The target is the HipA N-terminal subdomain 1 domain-containing protein from Pirellulaceae.

Target sequence: MLDKVLRYLRGVSSGRGTEGIDRSNDAEFVLVLGRLPMLILSRNPQGWTMRYTEAFKKQSRIAPLVPFPDVNKIYRSPELWPFFSVRIPSIARPEVQRTVREEHLDYDDVAAMLRRFGRKSIADPFELRPTAHSNELIGAS

Starting minibinder: MSKAERLRRRLRLVVEEHGPSPDLVVETAASFFSIYGGDPDDLIEVMAEVLEDPEDAEEARRKFEELYADYRRVRR

Backbone model:
């Protein structure tokens, strides 16, 4: 009986030839200024996508960010824009090295670094918050 | 405190954390301008000051001027 279970488990764990199918290594963040959600930043298989929220589009007190002047455009990049990457602290800092080691983080996983360290930044007053994994929060496609 | 002085303090922190990266300095100044405004020429001068290396400063000026020109074009 136990032998049958072990054989079954080996068969189930053998993996599939469709490992190229994206398992949704996706990540999503909302950039906020106070109570205003400004934009949604998303990680996808091709890199990064950014778009302004509907709430941001409906207000006129805050102009679009200079690097992203078109509020109706979906911005795409294979690499995280410097506007966001400045939020990831230097690996040269001993406390960063310690956190990465203790929490088993991958410093090359930019989305994970952004999630762990990127909430606040020395460069700007924005807060970058990870969101739920629901796509409904970013306005369904 | 003037906008230029506020940006200078932020840029010094960015340079301390990441080194004198023209890209990061430009993006920080662009973000600052988006939120607080200011005289673009003053902000460009502050970027040049914190970078120190004339080649880095010139790169940052060029990149910021390109961003700002594109920003104005799209906005108008």
């Amino acid at each position: 009986m136990l032998d049958k279970v072990l054989r079954y488990l080996r068969g189930v764990s053998s993996g599939r030839g469709t490992e190229g199918i994206d398992r949704s290594n996706d990540a999503e963040f909302v950039l906020v200024l106070g109570r205003l959600p400004m934009l949604i930043l998303s990680r996808n298989p091709q890199g990064w996508t950014m778009r302004y929220t509907e709430a941001f589009k409906k207000q006129s007190r805050i102009a679009p960010l200079v690097p992203f002047p078109d509020v109706n455009k979906i911005y795409r990049s294979p690499e995280l824009w410097p506007f966001f990457s400045v939020r990831i602290p230097s690996i040269a800092r001993p406390e960063v090295q310690r956190t990465v080691r203790e929490e088993h983080l991958d410093y090359d996983d930019v989305a994970a670094m952004l999630r762990r360290f990127g909430r606040k930044s020395i460069a700007d007053p924005f807060e970058l918050r990870p969101t739920a994994h629901s796509n409904e929060l970013i306005g369904a496609s | 405190m003037s906008k230029a002085e506020r940006l200078r303090r932020r840029l010094r922190l960015v340079v301390e954390e990441h080194g004198p990266s023209p890209d990061l300095v430009v993006e920080t100044a662009a973000s600052f301008f988006s939120i607080y405004g200011g005289d673009p020429d003053d902000l460009i001068e502050v970027m040049a000051e914190v970078l120190e290396d004339p080649e880095d400063a010139e790169e940052a000026r060029r990149k910021f001027e390109e961003l700002y020109a594109d920003y104005r074009r799209v906005r108008r």

All structures and binding changes here are computed predictions, not measurements.

Carrying S34→I, the binder is predicted to bind far worse than the starting design. In helix 2, S34 rests against the target's L65 and hydrogen bonds to the backbone of V66. Isoleucine has no hydroxyl for that bond and its branched side chain may not fit, but the variant cannot be placed reliably on the target, so this is inference. The serine stays.

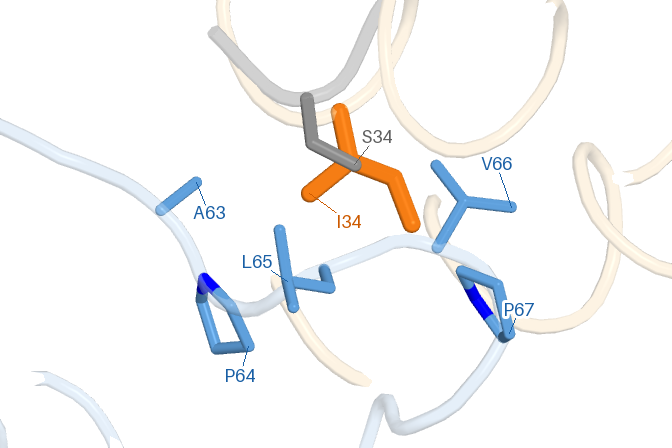
S34→I overlaid on the earlier pose, with the old side chain gray, the new one orange and target residues A63 to P67 blue. The close-ups each come from a single predicted structure, whose polar contacts are dashed; some don't hold up in repeat predictions, and the text doesn't count them.

In the next round, I35→L appears to boost predicted binding. Both side chains reach from helix 2 to the target's P125 and F126, and farther off the binder's R75 picks up the target's P69. With the local partners unchanged, I suspect that moving the branch one carbon outward fits this hydrophobic patch better. This variant becomes the current lead.

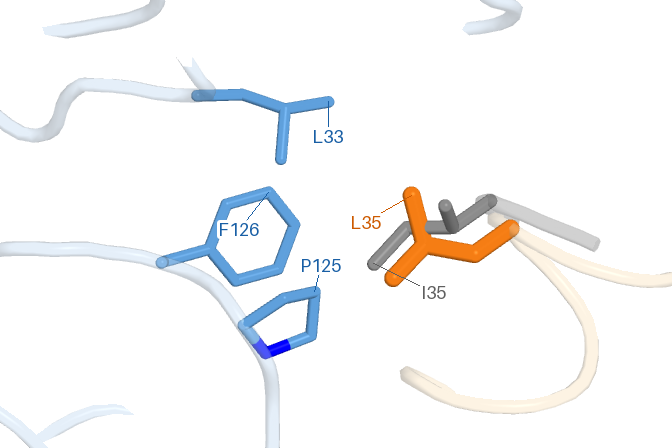
I35→L beside the target's L33, P125 and F126.

As for L24→F, the binder ends up binding far better in the model. L24, in helix 2, touches the target's P82 and V86; phenylalanine keeps both and extends to S85, while the binder's V14 gains the target's I122. The broad ring probably covers this largely nonpolar surface more completely. The edit is carried forward.

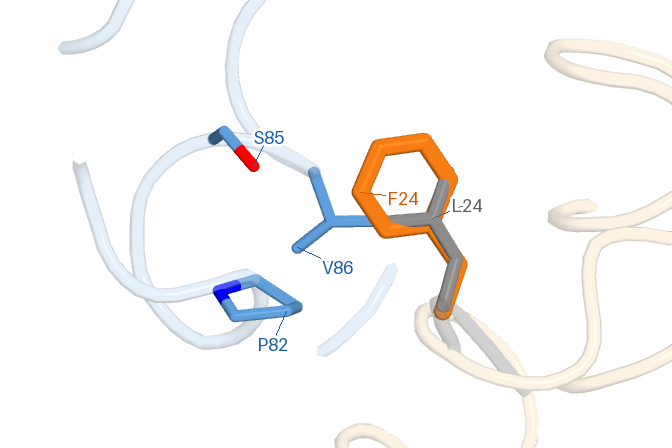
L24→F against the target's P82, S85 and V86.

The model says V74→R greatly weakens the interface. In helix 4, arginine keeps valine's contacts with the target's P69 and D70 and adds a salt bridge to D70, but the binder's neighboring R75 comes off the target's P64. An exposed salt bridge often earns little, and this one apparently cannot pay for the disturbance. V74 remains.

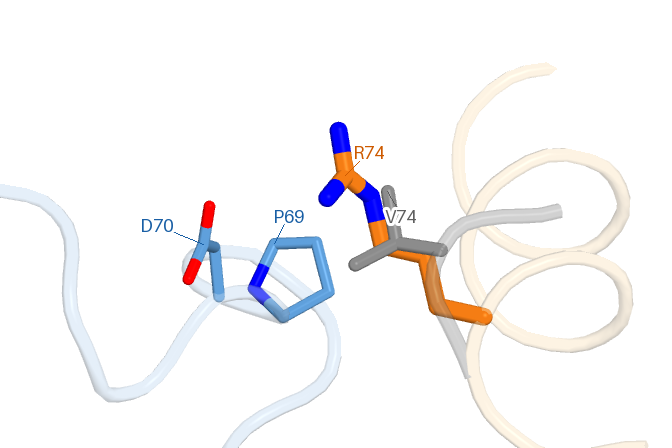
V74→R near the target's P69 and D70.

The R75→W variant gives a predicted loss of affinity. Tryptophan, also in helix 4, lies on the target's P64 as arginine does and reaches A63 as well. The contacts do not explain the loss, though they show that touching more of the target need not help. The current lead is unchanged.

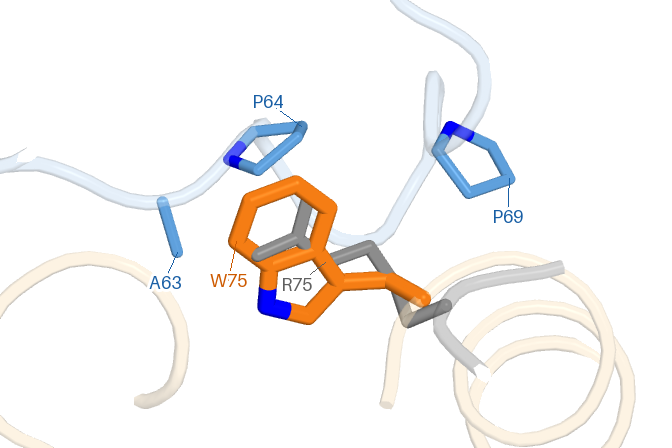
R75→W with the target's A63, P64 and P69.

With R10→Y, the binder is expected to bind much worse than the current lead. From helix 1, R10 lies against the target's A123 and hydrogen bonds to its backbone; tyrosine keeps only the packing. The binder's T28 also loses A123, and its L13 replaces V14 against the target's I122. Arginine may be holding this target loop in register, and it is retained.

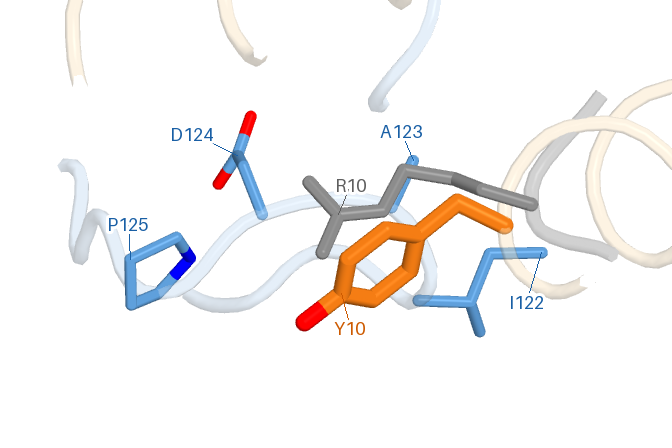
R10→Y beside the target's I122, A123, D124 and P125.

By the calculation, E17→M appears to compromise binding severely, and it is dropped. E17, in helix 1, contacts the target's P89 and I122, hydrogen bonds to the backbone of S90 and forms a salt bridge with R93. Methionine keeps only I122. My reading is that a nonpolar tip is poorly suited to a spot beside an arginine and exposed backbone.

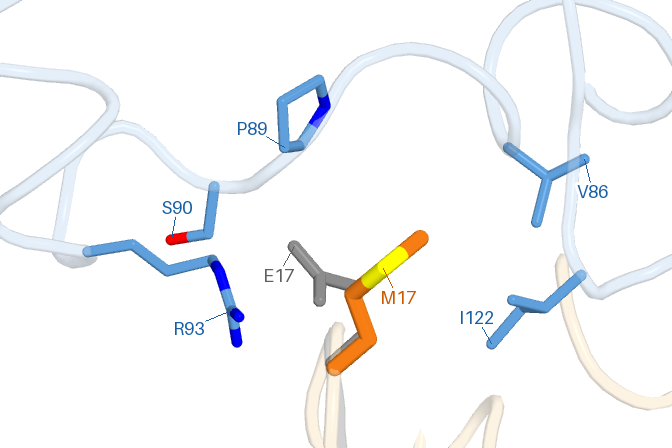
E17→M among the target's V86, P89, S90, R93 and I122.

As for V74→K, predicted binding ends up far worse, so valine stays. Lysine holds the target's P69 but loses D70, and the binder's R75 again leaves the target's P64. Both long cations thus have the same side effect, which suggests that a compact, uncharged residue here lets R75 settle.

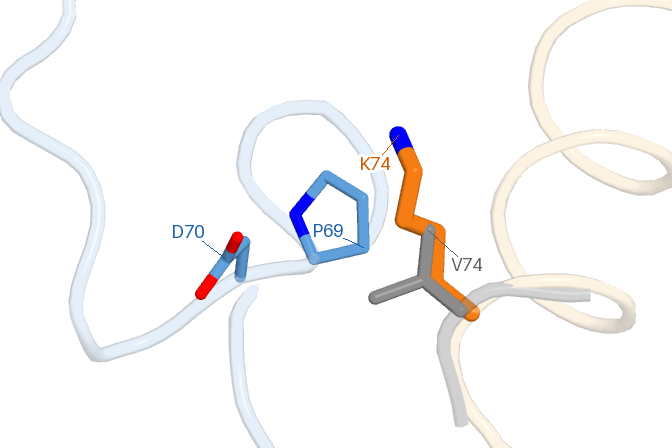
V74→K next to the target's P69 and D70.

According to the model, E27→Q leaves the interface about as strong as before. Glutamine in this helix 2 position keeps glutamate's contacts with the target's P67, P82 and F83. Elsewhere, the binder's H18 gains the target's P89 and the binder's S31 loses F83. The charge seems to matter little, and the edit is not adopted.

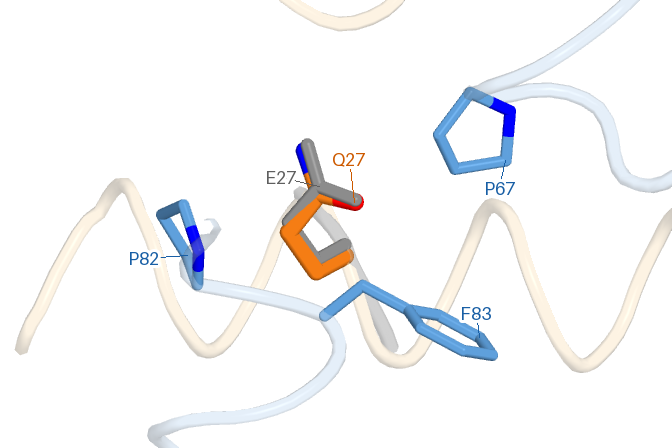
E27→Q facing the target's P67, P82 and F83.

The S34→T variant shows a large drop in predicted affinity and is set aside. Threonine preserves both the contact with the target's L65 and the bond to the V66 backbone. The changes lie farther away: the binder's L67 gains the target's P67, but the binder's E17 loses the target's P89 and S90, and the binder's D23 loses the target's P82. The extra methyl may shift the whole binder, consistent with the trouble caused by isoleucine, which is also β-branched.

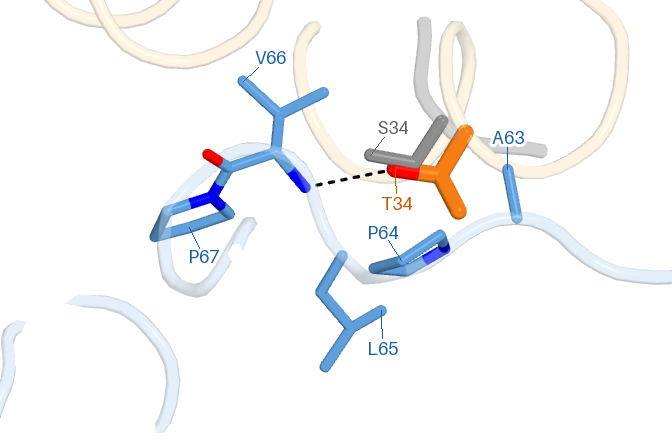
S34→T along the target loop from A63 to P67.

Carrying L35→A, the binder is modelled as binding worse than the current lead. Alanine still touches the target's P125 and F126 and adds D124, while helix 1 rearranges: its R10 and L13 gain the target's I122, its E17 loses I122, and its V14 loses the target's A123. A methyl probably underfills the space that leucine occupies, so L35 is kept.

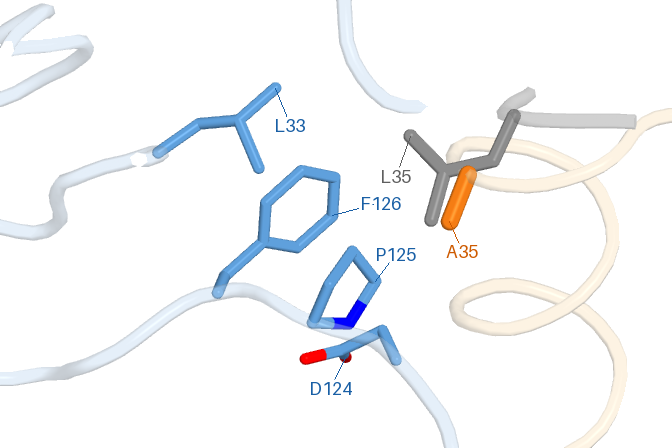
L35→A with the target's L33, D124, P125 and F126.

In the prediction, R10→E appears to compromise binding. Glutamate only grazes the target's A123 and loses the backbone hydrogen bond. The binder's V14 and T28 come away from A123 too, and V14 from the target's I122. As with tyrosine, losing the bond accompanies lost packing nearby, which supports an anchoring role for R10. The arginine stays.

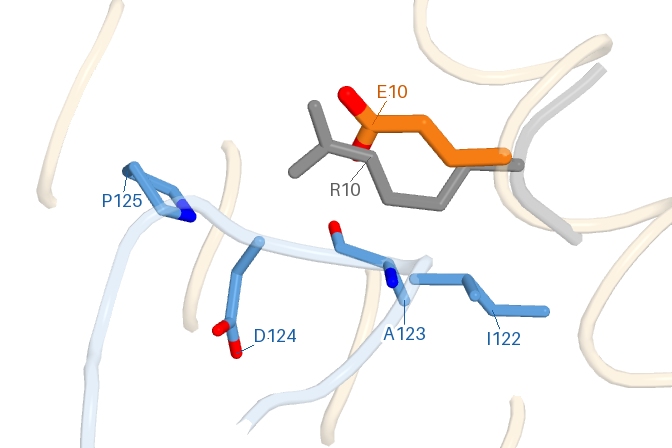
R10→E near the target loop from I122 to P125.

As for E17→Y, the binder ends up with weaker computed binding, and the edit is discarded. Tyrosine lies against the target's P89, R93 and I122 without glutamate's polar bonds. Over in helix 2, the binder's D23 and F24 lose the target's P82, and the binder's E27 loses the target's P67. Making room for the ring may pull that helix out of position.

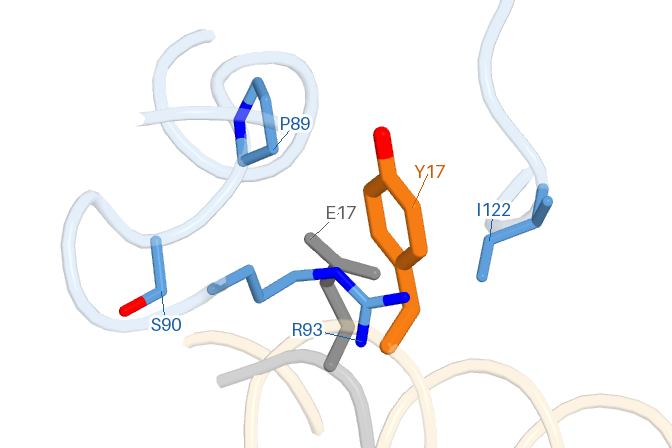
E17→Y beside the target's P89, S90, R93 and I122.

The model says E27→A strengthens the interface. Alanine gives up the target's P67 and F83 and keeps only P82, while the binder's H18 gains the target's P89. That gain also occurs with glutamine, so it is unlikely to be the whole explanation. More plausibly, a long polar side chain, charged or not, is costly to bury among prolines and a phenylalanine. The edit joins the current lead.

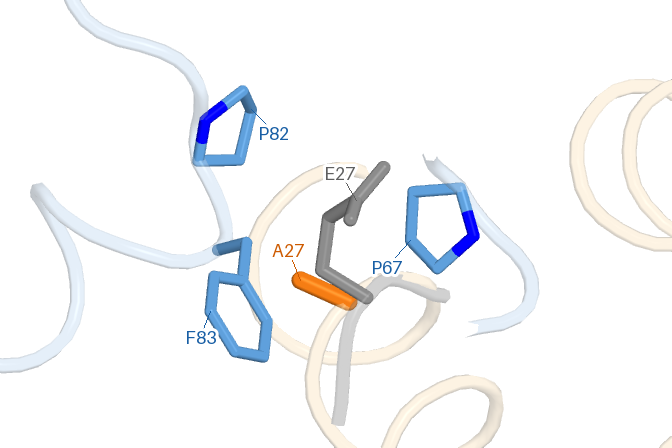
E27→A opposite the target's P67, P82 and F83.

For the D23→N variant, predicted affinity is about level. Either side chain touches the target's P82 from helix 2, and the only contact lost is the packing of the binder's E17 against the target's R93. A contact with proline presumably has little use for charge. The current lead keeps D23.

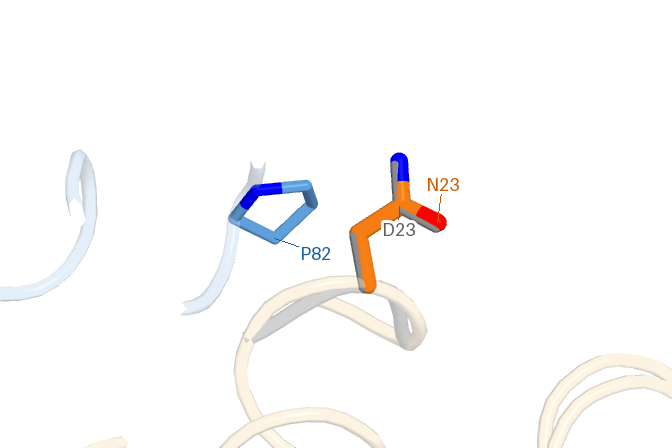
D23→N next to the target's P82.

With D70→Y, the binder is predicted to bind much like the current lead. The binder's D70, in helix 4, scarcely reaches the target's P69, whereas tyrosine settles against it; the binder's E17 again loses its packing with the target's R93. The new contact may be too peripheral to matter, and the edit is not taken up.

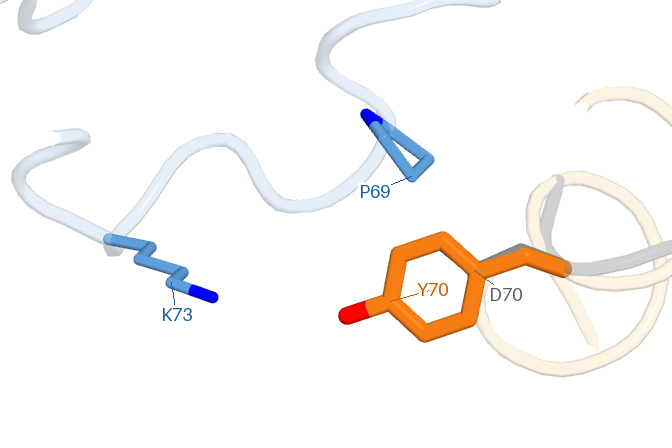
The binder's D70→Y near the target's P69 and K73.

By the model's estimate, E17→Q appears to be neutral. Glutamine still touches the target's R93 and I122 but gives up P89, the S90 hydrogen bond and the salt bridge. Those bonds therefore look dispensable, at least in the current lead. Set beside methionine and tyrosine, this suggests that a polar side chain of glutamate's shape matters more than its charge. E17 stays.

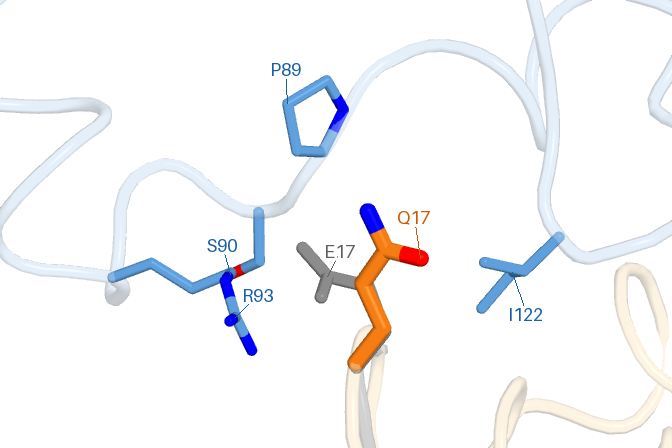
E17→Q among the target's P89, S90, R93 and I122.

As for Y71→L, the binder ends up binding worse in the prediction. From helix 4, Y71 spreads across the target's L65, V66 and P69, whereas leucine only brushes the latter two. The binder's R75 also loses the target's P64 and P69, and its E17 loses packing with the target's R93. Leucine seems too short to seat this helix on the loop, so tyrosine remains.

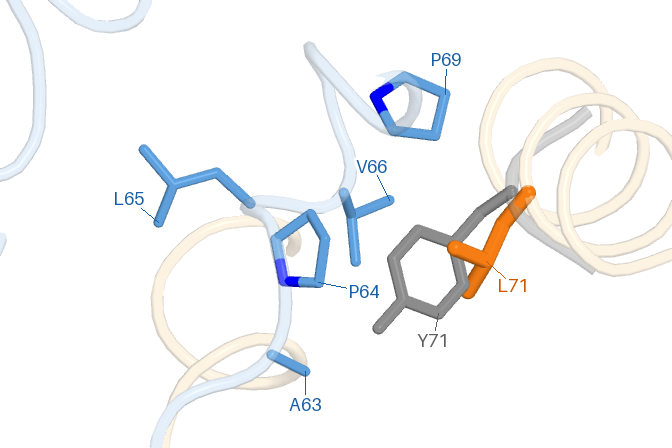
Y71→L against the target's A63, P64, L65, V66 and P69.

The best design overall carries L24→F + E27→A + I35→L. It has a confidently modelled interface and is predicted to bind far better than the start.

Final minibinder: MSKAERLRRRLRLVVEEHGPSPDFVVATAASFFSLYGGDPDDLIEVMAEVLEDPEDAEEARRKFEELYADYRRVRR

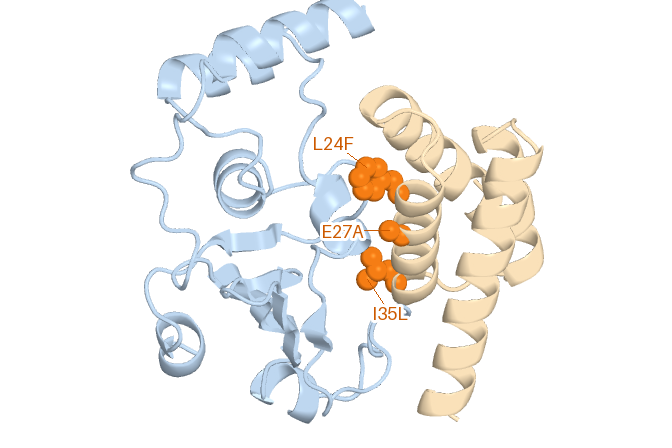
The final complex, with the target pale blue, the binder pale orange and the side chains that differ from the start as orange spheres.

For this target, the predictions favor a binder whose helix 2 fits closely against a nonpolar, proline-rich surface. That means an aromatic ring at position 24 over the target's P82, S85 and V86, a small alanine at 27, and leucine at 35 against the target's P125 and F126. Serine is preferred at 34, where it bonds to the target's V66 backbone. In helix 1, they favor arginine at 10 for the target's A123 backbone and glutamate or glutamine at 17 beside the target's R93. In helix 4, they favor the binder's Y71, V74 and R75 along the target loop from P64 to D70. Binder positions 23 and 70 tolerate the substitutions tried.

The predictions disfavor β-branching at binder position 34, smaller side chains at 35 or 71, long cations at 74, tyrosine or glutamate at 10, methionine or tyrosine at 17, and tryptophan at 75. An added contact or salt bridge is a poor guide by itself, so each edit is best judged together with what it does to the rest of the interface.